User: The target is a small secreted protein from leotiomyceta.

Target sequence: MRFFTTTVAIMAGLSASGSAFVIHTYSDEKCEKAVQKDVNIWDSSCADWIDGFKSFKIKTWGGKHQKAYFFAQGGCSSLPGAIDSGYVDSSTHDYKLGECNSYGDTSVNAVNSLAG

Starting antibody Fv, numbered sequentially along its heavy (H:) and light (L:) chains: VH: DVQLQESGPSLVKPSQTLSLTCSVTGDSEPGLPISWIRKFPGNRLEYMGYVVSDDYIYYNPSLKSRISITRDTSKNQYYLDLNSVTTEDTATYYCANLNLEYWGQGTLVTVSA VL: DIVLTQSPATLSVTPGNSVSLSCRASQSVGTVLHWYQQKSHESPRLLIKYATTLDSGIPSRFRGRGRGTRFRLSINSVETEDFGMYFCQQSYSLPPTFGGGTKLEIK

Folding the sequences together gives this model.
Amino acid sequence: MRFFTTTVAIMAGLSASGSAFVIHTYSDEKCEKAVQKDVNIWDSSCADWIDGFKSFKIKTWGGKHQKAYFFAQGGCSSLPGAIDSGYVDSSTHDYKLGECNSYGDTSVNAVNSLAG
Amino acid sequence: DVQLQESGPSLVKPSQTLSLTCSVTGDSEPGLPISWIRKFPGNRLEYMGYVVSDDYIYYNPSLKSRISITRDTSKNQYYLDLNSVTTEDTATYYCANLNLEYWGQGTLVTVSA
Amino acid sequence: DIVLTQSPATLSVTPGNSVSLSCRASQSVGTVLHWYQQKSHESPRLLIKYATTLDSGIPSRFRGRGRGTRFRLSINSVETEDFGMYFCQQSYSLPPTFGGGTKLEIK
């Protein structure tokens, strides 16, 4: 699976058919200046951006117990260092579909998700 | 609200395995990612490791061959085993959520002959 | 491992005065640096996350600043309940590490 050409790499795991959740990304804090649509965040895979994004919307939920981790720095190597995390599974979710999420002036530069 | 509580023996003999339990209550579904931390006499804190899932576990390299972190999601409990302890493993042991926002009360474990 | 060096080791202050605690990292941790308070016989309490963000319920007299390798925790008008140990902690790189602490004590 390939994201847009400039900044995103997804390393498909051994379970390529695993759960994913989907986001739309924006360059402003209010979800008005779209950058990417339909970005798949695959289970146990790190999505990474050089320039990042300032806001995002959840488009689709992930699998059971899927939890998203959002990082201000590139890379997903230190899970305790995530600036935010929340459930993105279909039954328990800490977000609302289509609602704008932002961390103020802080950009998100990497996203991972893991099933618990 | 989510609460964490450590339990286990307060005294362990050298060369034995230190075994602790972190019990989690108040969460809406089991499987909260958990970190283990210890504080030595003299106020030095050491991060020991975390568990996110049965297939996603981290151990501090300083402890690598001696530490095991496991969980039982049906009981919402997490287990820390530290093998071959010495008196230098005397510390207060804490569990906390993954990013260390909220901690258990801690349990002092003394390793002594 | 990233070493966090806190200074001073002990800071004596009269209630009502303001103080500043230092944390220096051996290499950049970006903004992934947190501050904790620990009083005798209590668990660590998160004060500041991500260098500058007050955790919920923390009094506004606490303020964090810094990025990269140099960080400070300020307490404006110290109150009697503020005495105790203060630790910085980084989660930028594994393993997460803690500073050696600063003891804030009454002068």

All structures and outcomes here are computed rather than measured, so real binding may differ.

Does H:S53N improve binding to the target?

Model: Yes, predicted binding improves. In CDR-H2, H:S53 rests against target G116, whereas asparagine hydrogen-bonds to the backbone of target A115. Its longer side chain probably reaches a partner that serine cannot. The swap is kept in the parent sequence, the best design so far, on which each new variant is built.

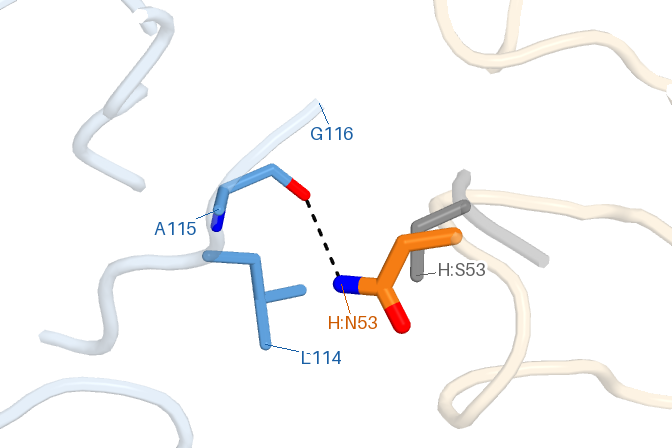
H:S53N beside target L114, A115 and G116, with the old side chain gray, the new one orange and target residues blue. In every panel, a dashed line is a polar contact in that particular model; the text goes by what most predictions agree on, which may be fewer bonds.

User: My colleague thinks H:E29T with H:N99L binds more poorly than the parent sequence. Is that true?

Model: No, it is predicted to bind more strongly. In CDR-H1, H:T29 still touches target Y87 but loses glutamate's hydrogen bond to target T92. In CDR-H3, H:N99 only grazes target P80, while leucine lies against P80, A82 and D84. Broader packing may help, as may removing a negative charge near target D89, but this variant cannot separate them. Both swaps carry forward.

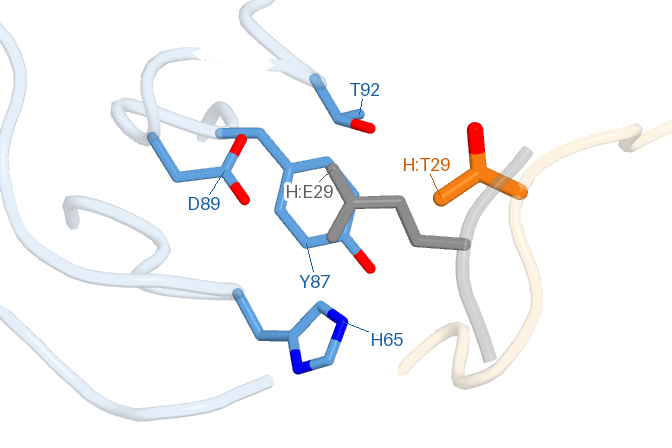
H:E29T with target H65, Y87, D89 and T92.

User: Up, down, or flat: binding after H:N53E?

Model: Down, in the prediction. The hydrogen bond to the target A115 backbone disappears, and glutamate merely brushes A115 and G116. Unlike asparagine, its charged side chain cannot donate a hydrogen bond, which may be the difficulty. H:N53 stays.

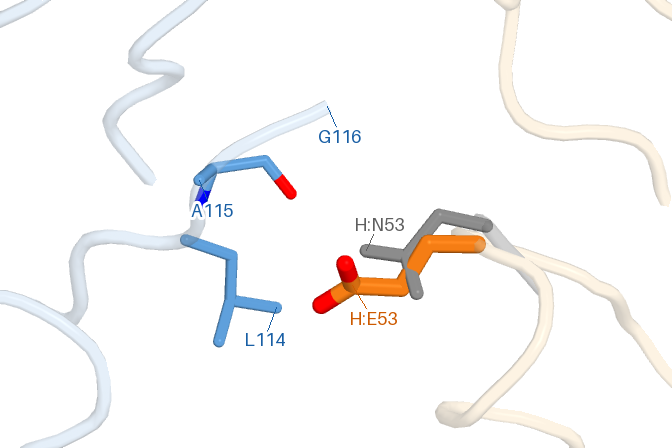
H:N53E near target L114, A115 and G116.

User: Does the L:L94D variant enhance binding?

Model: No, it greatly reduces predicted binding. This CDR-L3 leucine touches target S78 and P80. Aspartate keeps S78 and even hydrogen-bonds to it, but lets go of P80. The new bond apparently cannot repay losing nonpolar contact and placing a charge beside the proline ring. The leucine stays.

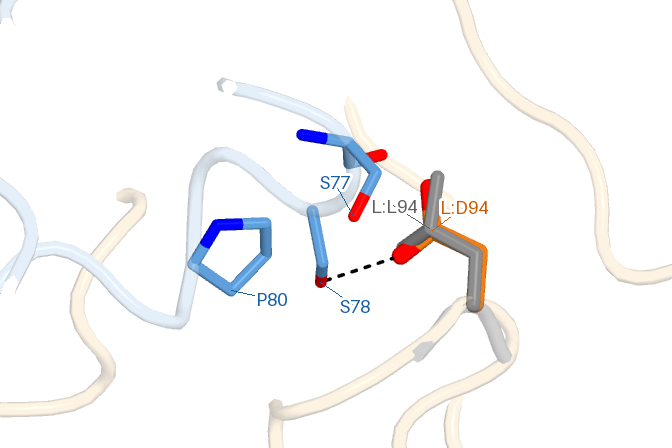
L:L94D with target S77, S78 and P80.

User: Does H:Y50I together with H:V52Q improve binding?

Model: No, modelled binding is far worse, and neither swap is kept. In the parent's CDR-H2, H:Y50 lies against target L79 and P80, and H:V52 against target L114. The variant cannot be placed reliably on the target, so its contacts are unknown. Shrinking one side chain and making the other polar could each disrupt this hydrophobic packing.

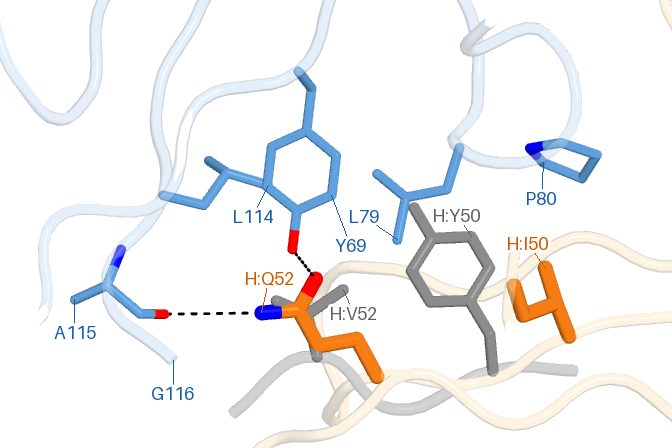
H:Y50I and H:V52Q with target Y69, L79, P80, L114, A115 and G116.

User: For H:L99N with L:L94D, my colleague expects weaker binding than the parent sequence. Do the predictions agree?

Model: Yes, predicted binding is much weaker. Back as asparagine, H:99 keeps target P80 but loses A82 and D84. L:D94 again gives up target P80, despite hydrogen bonds to S78 and the S77 backbone. Since L:L94D alone already causes a large drop, the cost of H:L99N is unclear. The parent is unchanged.

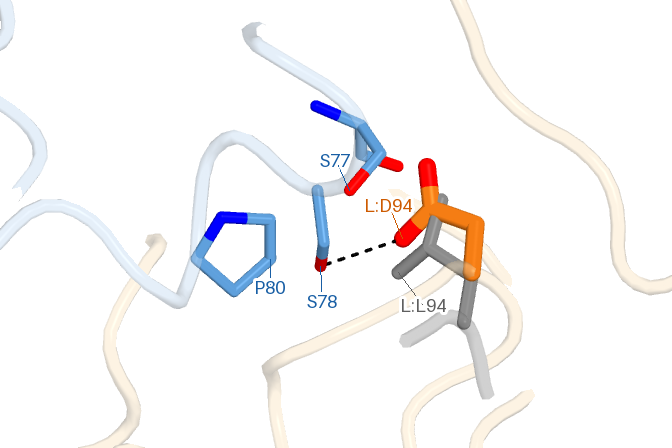
L:L94D beside target S77, S78 and P80.

User: After H:L99I and L:S93D, is binding up, down, or flat?

Model: Down, as computed, so both are set aside. Isoleucine at H:99 retains target P80 and A82 but misses D84, perhaps because it branches closer to the backbone. At L:93 in CDR-L3, serine and aspartate alike hardly reach target S78. The lost packing is a plausible cause, though the added charge could also contribute.

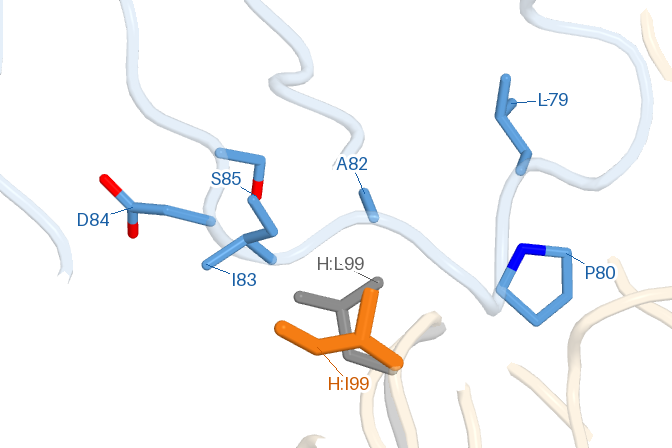
H:L99I with target L79, P80, A82, I83, D84 and S85.

User: Does H:L98F enhance binding to the target?

Model: No, it sharply reduces expected binding. H:L98 in CDR-H3 nestles against target Y69, L79 and P80. With phenylalanine, no dependable binding arrangement emerges. The ring is also hydrophobic, so the likelier problem is that it is too broad and rigid for the space. H:L98 remains.

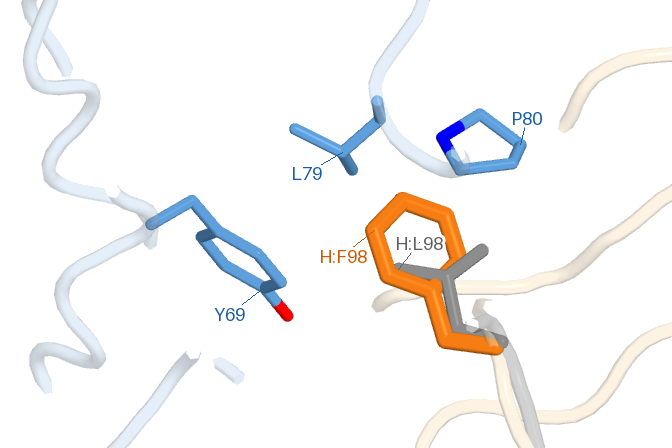
H:L98F laid onto the earlier design's pose, with target Y69, L79 and P80.

User: Does combining L:S93Q and L:P96D improve binding?

Model: No, it makes predicted binding worse. Glutamine at L:93 stays at the fringe of target S78, as serine does. L:P96, also in CDR-L3, sits against target P80, and aspartate largely gives up that contact. This points to L:P96D, although the pair does not isolate it. Neither is adopted.

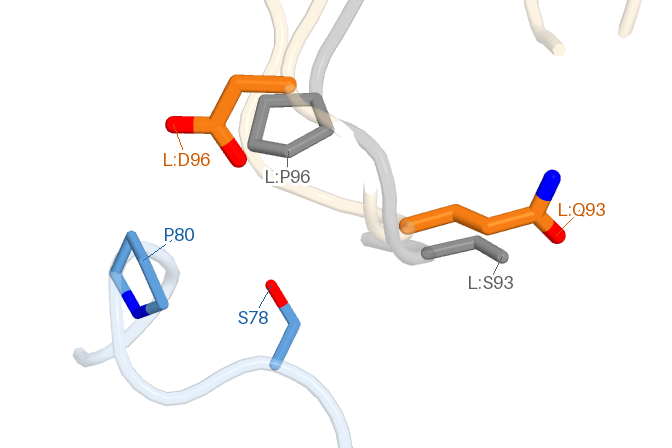
L:S93Q and L:P96D near target S78 and P80.

User: Is H:Y50I alone a poorer binder than the parent sequence, as my colleague suspects?

Model: Yes, it is predicted to be far poorer and is dropped. Without the tyrosine against target L79 and P80, the antibody has no convincing placement. Isoleucine probably cannot replace the ring's reach and broad face. This swap would suffice to explain the earlier result with H:V52Q, whose own effect remains unknown.

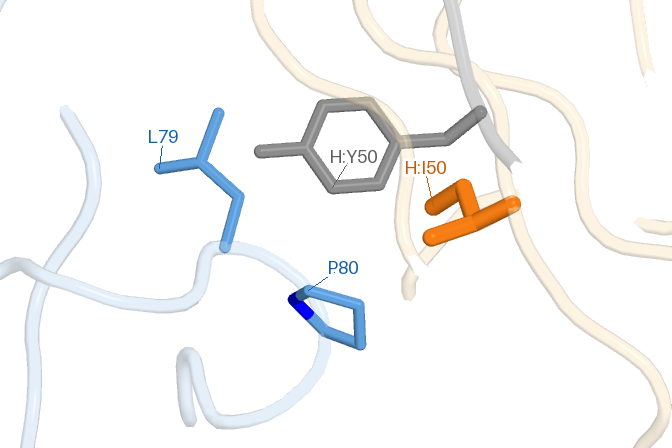
H:Y50I with target L79 and P80.

User: Up, down, or flat with H:L98W?

Model: Far down, in the prediction. Leucine's fit against target Y69, L79 and P80 gives way to a complex too uncertain to read contacts from. Both aromatic replacements fare badly, which suggests a snug space with little room for extra bulk. The parent keeps leucine.

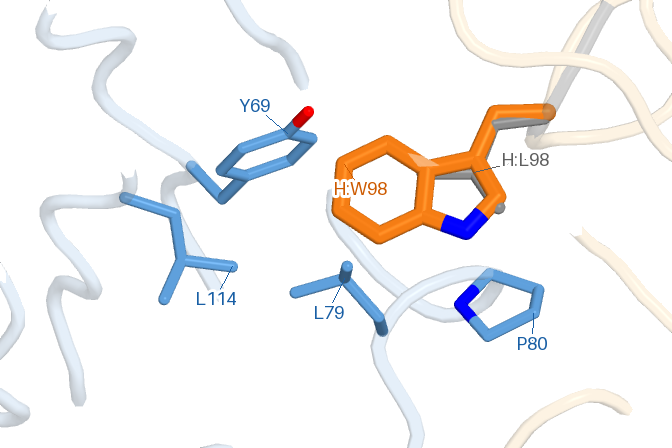
H:L98W laid onto the earlier design's pose, with target Y69, L79, P80 and L114.

User: Does the L:S93I variant enhance binding?

Model: No, predicted binding is essentially unaltered. Serine and isoleucine both only skim target S78. Added hydrophobic surface presumably earns nothing where there is so little target to meet it. The parent keeps serine.

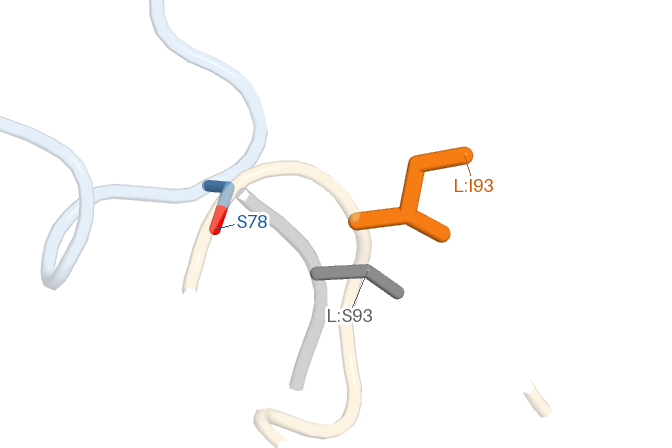
L:S93I beside target S78.

User: Does H:N53M improve binding?

Model: No, computed binding is much worse. Methionine loses the hydrogen bond to target A115 and finds no stable partner. The antibody also shifts: despite some new contacts, H:Y56 leaves target L114, H:L98 leaves target P80 and H:L99 leaves target D84. Asparagine may therefore help position the wider interface, and it stays.

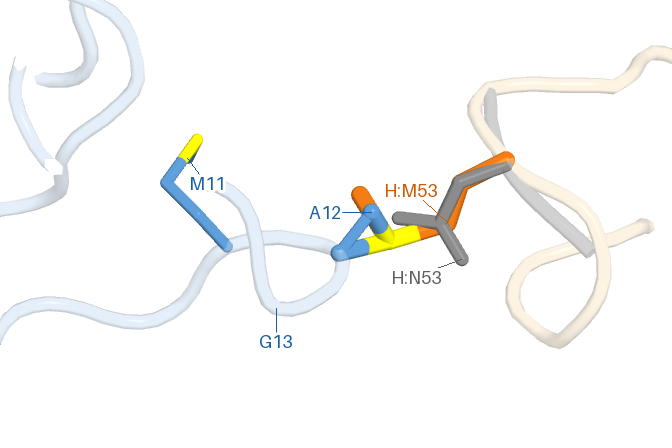
H:N53M with the old binder laid onto the new pose, showing target M11, A12 and G13.

User: My colleague thinks H:L99P binds less well than the parent sequence. Is that so?

Model: Yes, it is expected to bind less well. Leucine spans target P80, A82 and D84, while proline scarcely meets P80. Neighbouring H:L98 also loses target Y69, possibly because proline constrains the loop. This single swap supports a real contribution from H:L99, which is retained.

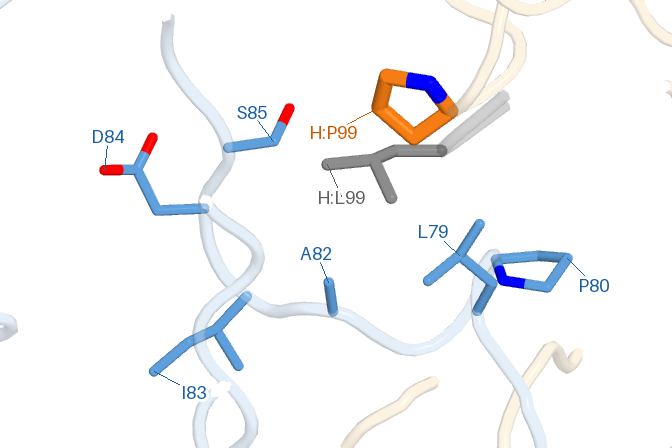
H:L99P with target L79, P80, A82, I83, D84 and S85.

User: Up, down, or flat: binding after L:Y50E with L:S93A?

Model: Flat, as modelled. In CDR-L2, L:Y50 touches target A72, G81, A82 and I83 and hydrogen-bonds to the G81 backbone. Glutamate keeps only I83, and L:93 remains marginal to target S78. The tyrosine seems to contribute less than its contacts suggest, unless the alanine offsets a loss. Neither swap carries forward.

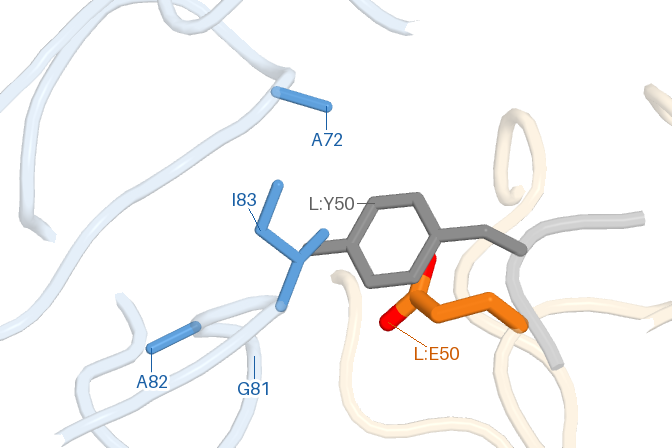
L:Y50E with target A72, G81, A82 and I83.

User: Does H:P30R with H:N53Y enhance binding?

Model: No, it reduces predicted binding greatly, and both are discarded. In CDR-H1, H:P30 only grazes target Y87, and arginine only grazes target A115. Tyrosine at H:53 trades the A115 bond for one to the target S44 backbone, resting against S44 and L114. H:T29 also loses target Y87. Losing the A115 bond fits the other H:53 results, but arginine may share the blame.

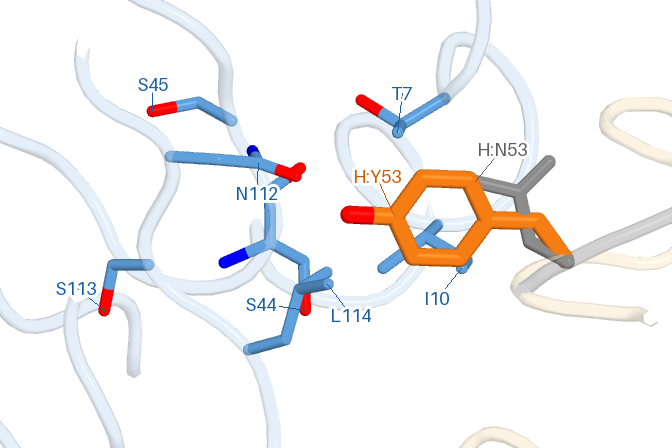
H:N53Y with the old binder laid onto the new pose, showing target T7, I10, S44, S45, N112, S113 and L114.

User: Does H:N53K improve binding?

Model: No, predicted binding worsens. Lysine hydrogen-bonds to target S44 in place of the A115 backbone. A bond made elsewhere by a long, flexible, charged side chain seems a poor substitute for that of the short amide. H:N53 stays.

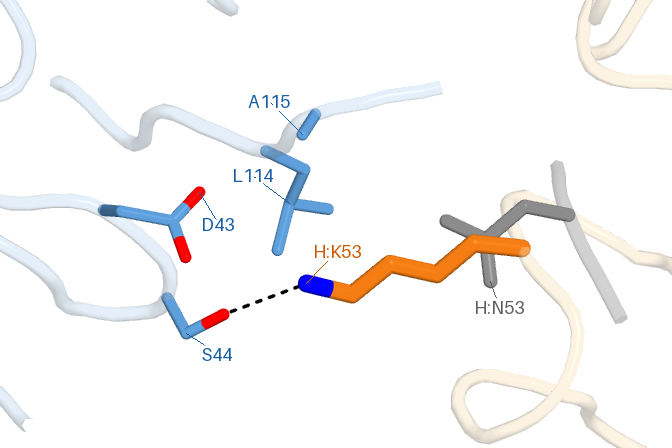
H:N53K near target D43, S44, L114 and A115.

User: Is it true, as my colleague thinks, that L:Y50V binds more poorly than the parent sequence?

Model: No, it is predicted to bind more strongly, and the swap is kept. Valine retains target I83 but gives up A72, G81 and A82, including the G81 hydrogen bond. Elsewhere, L:S91 gains a backbone-to-backbone bond with target G81, H:P30 meets target H65, and H:Y56 meets target L79, though that last contact also appears in weaker variants.

Valine's own contacts do not explain the gain. A compact nonpolar residue may let the target loop settle against the light chain, a benefit that the longer, charged glutamate might not offer.

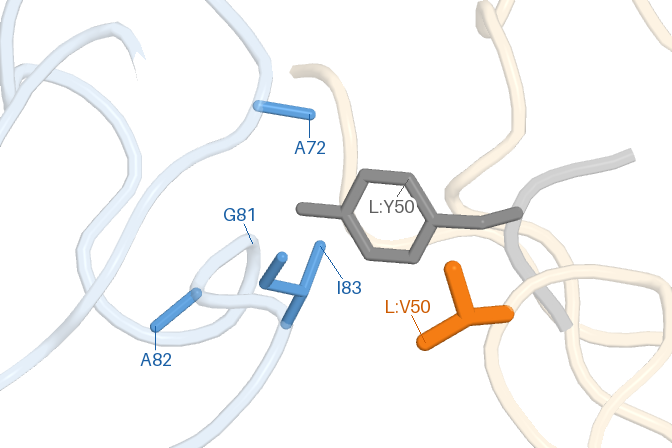
L:Y50V with target A72, G81, A82 and I83.

User: Which design is best overall?

Model: The one carrying H:E29T, H:S53N, H:N99L and L:Y50V. Its predicted binding is far better than that of the starting antibody, and its interface is modelled with confidence.

Final sequence: VH: DVQLQESGPSLVKPSQTLSLTCSVTGDSTPGLPISWIRKFPGNRLEYMGYVVNDDYIYYNPSLKSRISITRDTSKNQYYLDLNSVTTEDTATYYCANLLLEYWGQGTLVTVSA VL: DIVLTQSPATLSVTPGNSVSLSCRASQSVGTVLHWYQQKSHESPRLLIKVATTLDSGIPSRFRGRGRGTRFRLSINSVETEDFGMYFCQQSYSLPPTFGGGTKLEIK

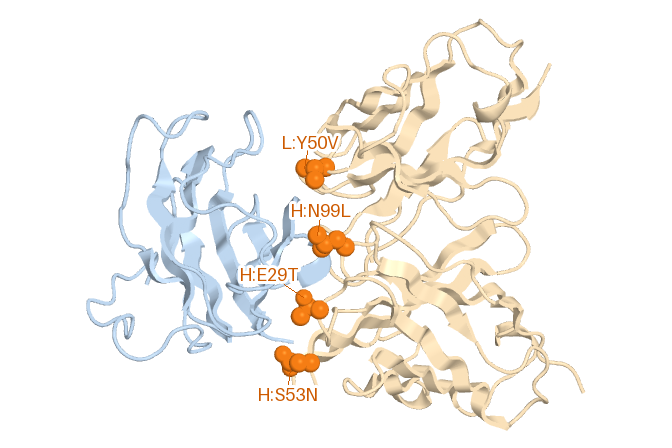
The whole final complex, with the target pale blue, the binder pale orange and side chains that differ from the start as orange spheres.

User: What does this target want from a binder?

Model: The predictions favor closely fitted, largely nonpolar packing around target L79 and P80. The heavy chain supplies an aromatic ring at H:Y50, a leucine at H:98 that also meets target Y69, and a leucine at H:99 that reaches target D84. L:L94 and L:P96 add packing against target P80, while the L:S91 backbone bonds to target S78 and G81. Nearby, a small hydrophobic residue at L:50 suits target I83.

At the target's C-terminal end, they favor asparagine at H:53, bonding to the A115 backbone, with H:V52 and H:Y56 against target L114. In the final model H:T29 touches target H65 and Y87 and hydrogen-bonds to T92, although its separate benefit is untested. L:93 appears to offer little.

The predictions argue against aromatic bulk at H:98, isoleucine at H:50, proline at H:99 and longer side chains at H:53. They also disfavor trading the packing on target P80 for a negative charge at L:94, and probably at L:96.